# Designing a nanobody against an IraD/Gp25-like protein

The target was a bacterial IraD/Gp25-like domain-containing protein.

Target sequence: MDSARVYGRGMAFPPRVGADGRIAWSEGEPNVREAIRIVLSTEPGERLRLPAFGAGLRRFLFEPNTLATHTLIRQTIAEALKRWEPRIQVEAVEVQVDEADAESALATITYRLVATQVQERVSLRVGVSA

Starting nanobody, numbered sequentially along the chain: DVQLQASGGGSVQAGGSLRLSCVASQNIFGLLGMGWYRQVPGSQRERVALIGLDRTKYAGSVEGRFTISRDNAKNSIYLQMNNLKPEDSAVYYCRAFLFGVYWGQGTQVTVSS

The two are predicted to dock like this:
Amino acid sequence: MDSARVYGRGMAFPPRVGADGRIAWSEGEPNVREAIRIVLSTEPGERLRLPAFGAGLRRFLFEPNTLATHTLIRQTIAEALKRWEPRIQVEAVEVQVDEADAESALATITYRLVATQVQERVSLRVGVSA
Amino acid sequence: DVQLQASGGGSVQAGGSLRLSCVASQNIFGLLGMGWYRQVPGSQRERVALIGLDRTKYAGSVEGRFTISRDNAKNSIYLQMNNLKPEDSAVYYCRAFLFGVYWGQGTQVTVSS
């Protein structure tokens, strides 16, 4: 499959041709960290031209901040990144009550960049205020 | 970053009404979880109301008197507060639950006996 037609492979948007006629790859492509945040903050159906895109983490807002909810959040994050961000291999997703905010679950994602094999981490908060 | 601007506070006698507004600095789609909180000096901030994708939730102390609503075209949420009581006096804050902790500046509500 042509990588330019697979939005989840690190090319969230098609490359652009700059004013000088050159390809503007780096200007049109979000970095990996930003792409992870975009995928995880997007609800399916929110993008009219790509309604399957996103993770659906906002649905947990009314769920209790329990181990069972954390398991579902972890699975949702891993599945969304596997589908929509091919530049990484997700190695772990850990979810726990946010010590600074009992109405949030803190998700920590450990991933490896496929191209460089460098391991990285990113964290985000999911609202869980049942 | 999302910036939130809360307004509509003021002074009112018990039994009166006020409507708070919170405007977001970015396009907020109808899918964003948001809420209203309040705080009196010396106490922790308490949850008043939440609005999510398809439902709302209220603190027991305000249920039936307060209504949270959303206007996606104006990037805003509102808190209609009816039958206000002196114990509702507080600084009211709005919050967004997008992948970070985002709070608006507070707006003072003062309810006199």

Every structure and binding outcome here was computed rather than measured.

Round 1. Predicted binding after R95A deteriorated sharply. The binder's Arg95, in CDR3, had formed salt bridges with the target's Asp101 and Glu103. Alanine offered neither the charge nor the reach for this acidic loop, and the complex could no longer be modelled with confidence.

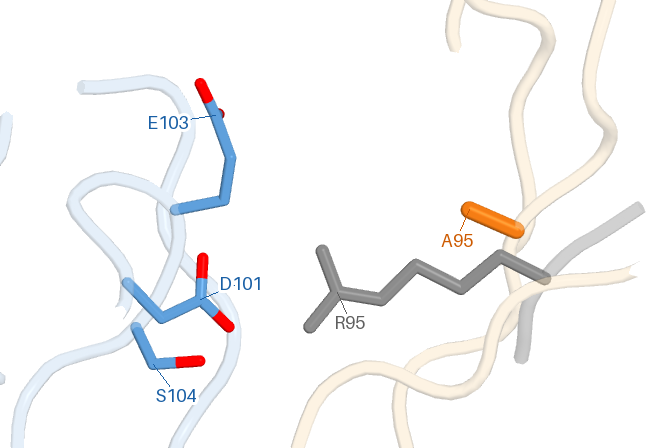
R95A beside target Asp101, Glu103 and Ser104, with the old side chain in gray, the new one in orange and target residues in blue. Only one of the repeated predictions is pictured each time, with dashes for its possible hydrogen bonds; the description keeps to bonds found in a majority of the models.

Round 2. With R95M, the computed verdict was severe impairment. Methionine restored much of arginine's length but could not form its salt bridges, and again no reliable pose emerged. Together, the two substitutions suggested that the charged tip was what mattered.

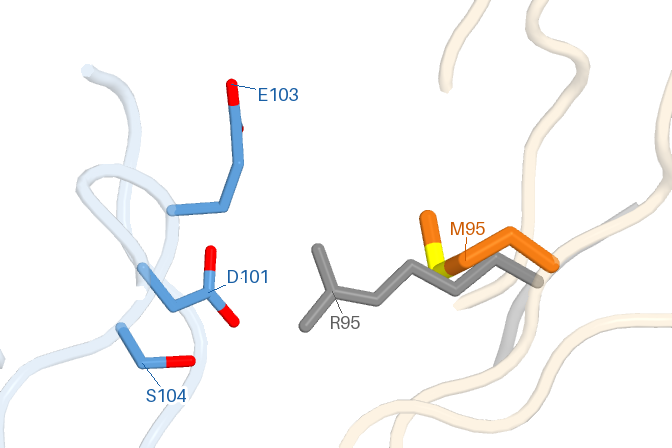
R95M near target Asp101, Glu103 and Ser104.

Round 3. For the L32I variant, predicted affinity held steady. Leu32 in the binder's CDR1 had packed against the target's helical Arg58, which isoleucine only grazed. The looser contact seemed to cost little, but the parent sequence kept its leucine.

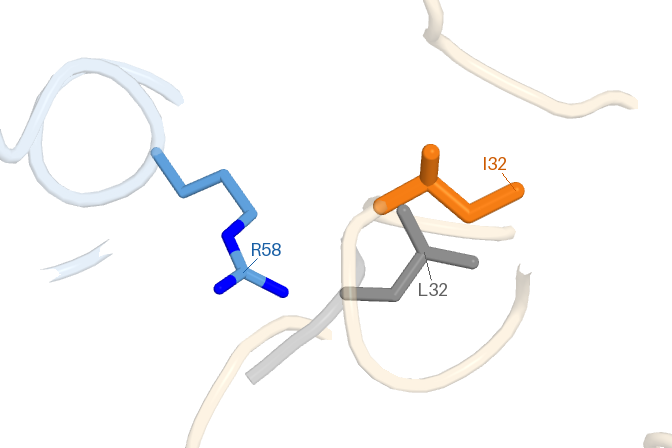
L32I alongside target Arg58.

Round 4. The G52L variant fell far behind the parent sequence in modelled binding. Gly52, in CDR2, had brushed the target's Leu61 and Phe62, whereas leucine left the binder without a dependable placement. Although these neighbors were hydrophobic, there was probably too little room for so large a side chain.

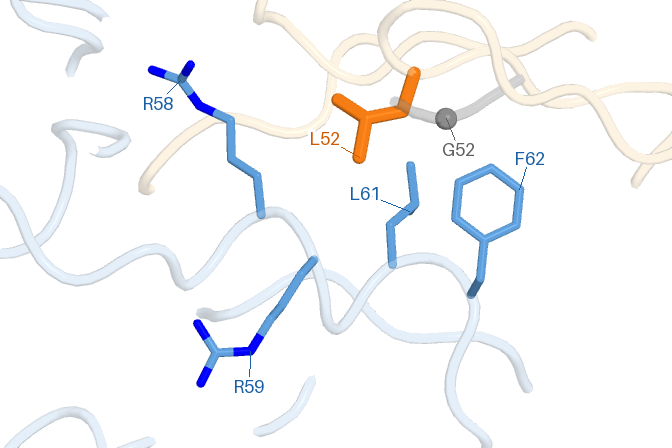
G52L with target Arg58, Arg59, Leu61 and Phe62.

Round 5. Predicted binding after L50D worsened greatly. The binder's Leu50, also in CDR2, had rested against target Phe62, and aspartate gave no convincing complex. Burying a negative charge against an aromatic ring was likely a poor replacement for hydrophobic packing.

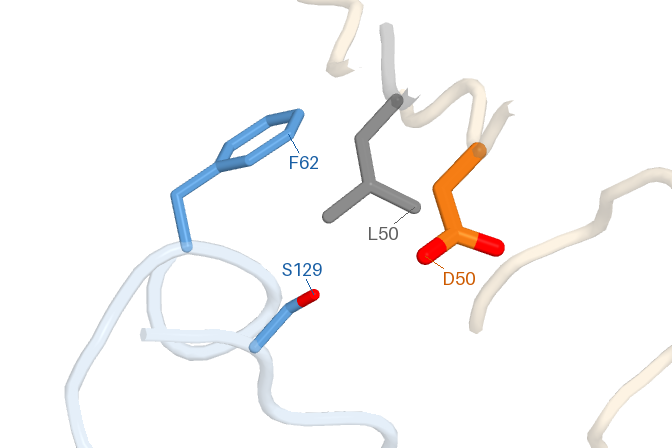
L50D near target Phe62 and Ser129.

Round 6. Introducing F29E brought a large predicted improvement, making this the new parent sequence. In CDR1, Phe29 had packed on the target's Glu46, while Glu29 instead made a backbone hydrogen bond to Arg58. Elsewhere, the binder's Phe99 gained a backbone-to-backbone bond with target Arg125, and its framework Arg47 traded packing on Ser129 for a hydrogen bond. Binder Lys57 lost its bond to the backbone of Ala130. These shifts hinted that the nanobody had settled differently, though they did not explain why glutamate in particular helped.

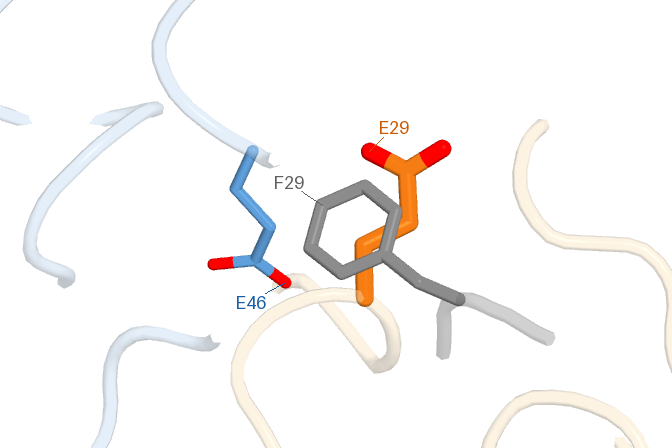
F29E shown with target Glu46.

Round 7. For the G52A variant, predicted affinity rose, and the substitution was carried forward. Alanine packed against target Phe62, which glycine had only skimmed. The binder's neighboring Leu53 gained packing on Arg58 and Arg59, although its Leu31 lost a backbone hydrogen bond to Arg58. A methyl group apparently filled a space too small for leucine.

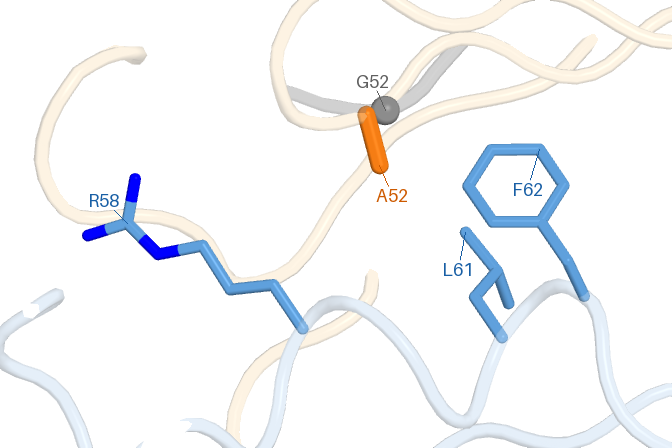
G52A beside target Arg58, Leu61 and Phe62.

Round 8. The variant combining K57L and F99M was predicted to bind far less well than the parent sequence. CDR2 position 57 packed on target Phe62 either way. In CDR3, Phe99 had contacted the target's Arg37, Leu40, Ser41 and Leu124 and bonded to the Arg125 backbone, but methionine kept only Arg37 and Leu124. Binder Arg47 also lost hydrogen bonds to Val128 and Ser129. A poorer fit at position 99 was plausible, but the two substitutions' effects could not be separated.

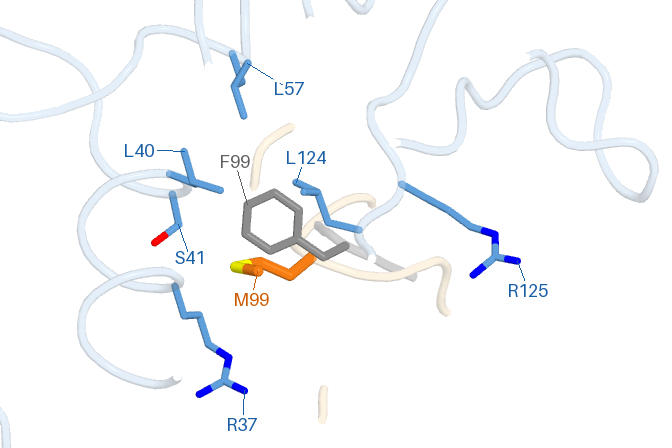
F99M among target Arg37, Leu40, Ser41, Leu57, Leu124 and Arg125.

Round 9. Predicted binding after L50G and T56S together deteriorated steeply. In CDR2, Leu50 had packed on target Leu61 and Phe62, while Thr56 had only a marginal contact with Phe62. The double variant had no trustworthy pose. Losing leucine's hydrophobic bulk was the likelier cause, consistent with L50D, though T56S may have contributed.

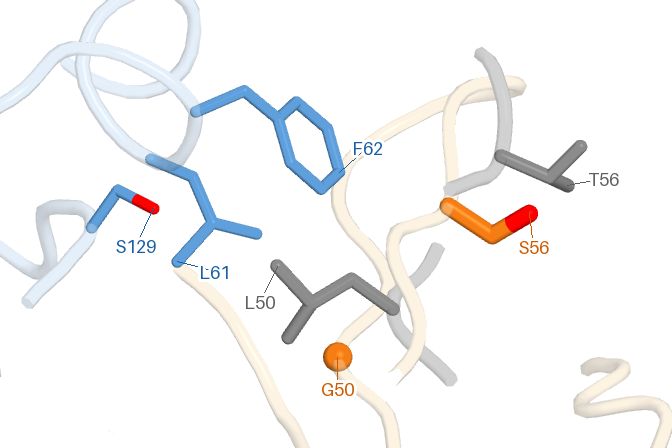
L50G and T56S near target Leu61, Phe62 and Ser129.

Round 10. With F99L alone, the computed verdict was impairment. Leucine kept phenylalanine's packing partners on the target, Arg37, Leu40, Ser41 and Leu124, along with the backbone bond to Arg125. The binder's Leu31 regained its bond to Arg58, while its Leu53 lost packing on Arg59. The contacts offered no clear explanation for the decline.

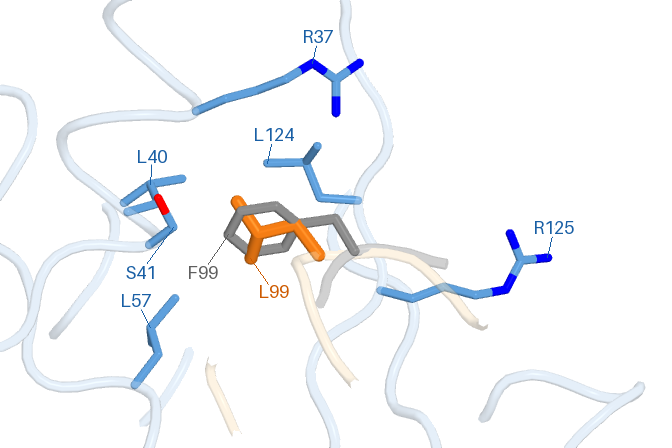
F99L among target Arg37, Leu40, Ser41, Leu57, Leu124 and Arg125.

Round 11. For the L98W variant, predicted affinity declined. Leu98 in CDR3 had lightly touched the target's Arg37, Ser41 and Arg125, whereas tryptophan packed on Ser41. A large ring may have fitted awkwardly in these polar surroundings despite the firmer contact.

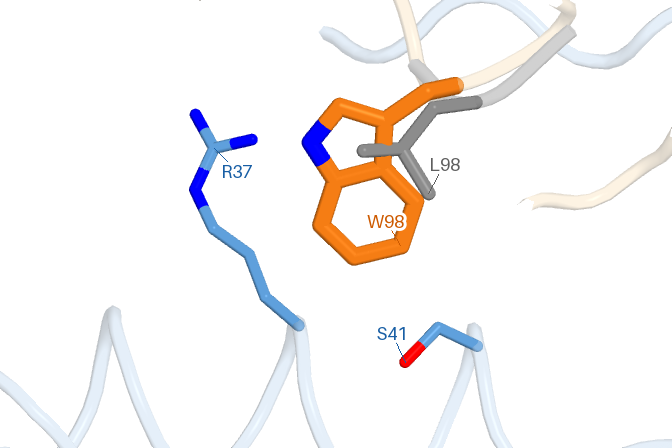
L98W beside target Arg37 and Ser41.

Round 12. The variant carrying L53G and F99L outperformed the parent sequence in predicted binding and replaced it. Leu53 in CDR2 had packed on target Glu43, Arg58 and Arg59, while glycine merely brushed Arg58. Leu99 lacked phenylalanine's packing on Arg37 but kept the other contacts. Target Arg58 gained backbone hydrogen bonds from the binder's Leu31 and Leu32 and packing from Ala52, while losing its bond with Glu29. Because F99L alone had hurt the same parent sequence, the gain pointed to L53G, at least alongside Leu99. Removing a hydrophobic side chain from a charged patch may have let the loops close around Arg58.

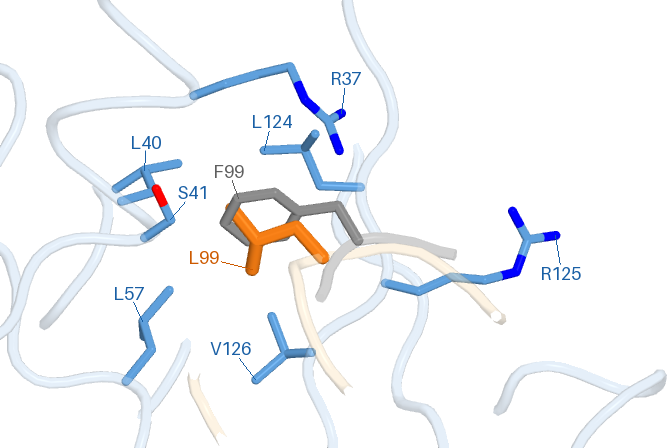
F99L with target Arg37, Leu40, Ser41, Leu57, Leu124, Arg125 and Val126.

Round 13. Modelled binding after L98I weakened. In the new parent sequence, Leu98 made a backbone hydrogen bond to target Arg37. Isoleucine lost it and packed on Ser41, as tryptophan had. Branching close to the backbone may have nudged CDR3 out of its preferred shape.

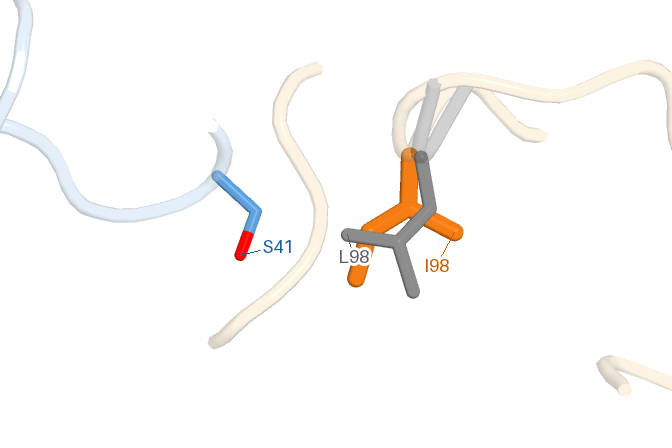
L98I next to target Ser41.

Round 14. Introducing F97I caused a large predicted impairment. Phe97 in CDR3 had spanned the target's helical Leu61 and strand residue Gly127, but isoleucine reached only Leu61. Binder Arg47 lost its bond to the Val128 backbone, though Leu99 gained packing on Arg37. The broad, flat ring seemed better suited to bridging helix and strand.

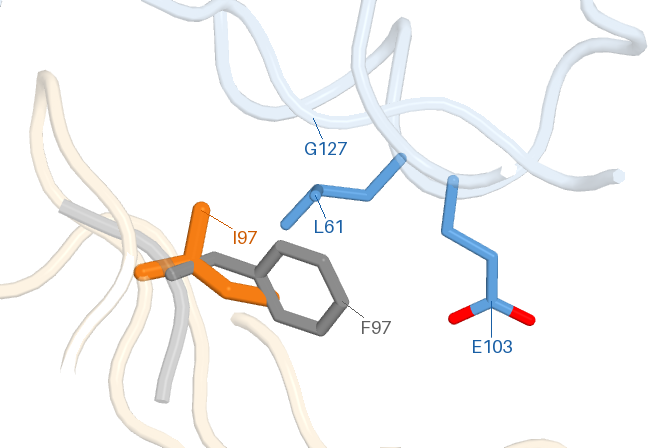
F97I near target Leu61, Glu103 and Gly127.

Round 15. For the Y102H variant, predicted affinity stayed about level, and the parent sequence was retained. Tyr102 in CDR3 had only grazed target Arg37, and histidine made no consistent contact, suggesting a position peripheral to the interface.

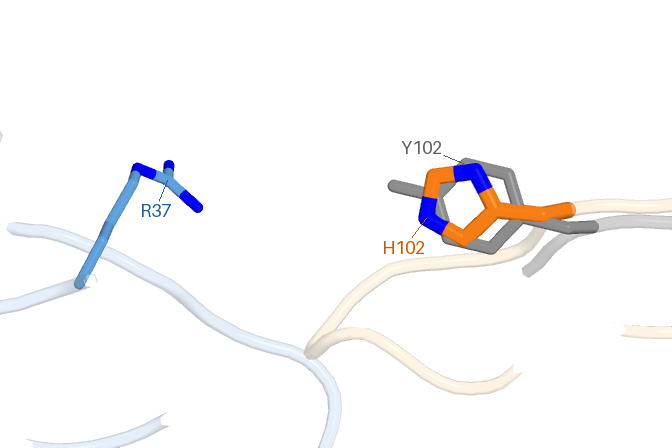
Y102H shown with target Arg37.

The best design came from round 12 and carried F29E, G52A, L53G and F99L. It had a confidently modelled interface and was predicted to bind far better than the starting nanobody.

Final sequence: DVQLQASGGGSVQAGGSLRLSCVASQNIEGLLGMGWYRQVPGSQRERVALIAGDRTKYAGSVEGRFTISRDNAKNSIYLQMNNLKPEDSAVYYCRAFLLGVYWGQGTQVTVSS

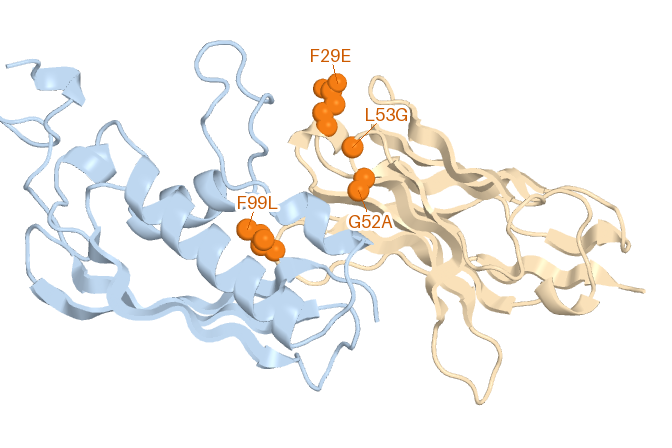
The final complex, with the target in pale blue, the binder in pale orange and side chains that differ from the start as orange spheres.

For this target, the predictions favored positive charge facing the acidic loop. Binder Arg95 paired with target Asp101 and hydrogen-bonded to Ser104, while the framework's Arg47 and Tyr37 engaged Glu103. Around target Leu61 and Phe62, they favored carefully sized hydrophobic residues: leucine at binder position 50, alanine at 52 and phenylalanine at 97.

At target Arg58, the preferred arrangement used backbone bonds from binder residues 31 and 32, with glycine at 53. Glutamate beat phenylalanine at 29, despite making no notable contact in the final model. In CDR3, leucine was favored at 98, and position 99 placed a hydrophobic side chain against target Leu40, Ser41 and Leu124 while pairing its backbone with Arg125. Leucine served there alongside Gly53, but was never shown to beat phenylalanine.

The predictions argued against removing the charge at binder position 95, putting a charge or probably a gap at 50, crowding 52, shrinking the ring at 97 to isoleucine, or using tryptophan or isoleucine at 98.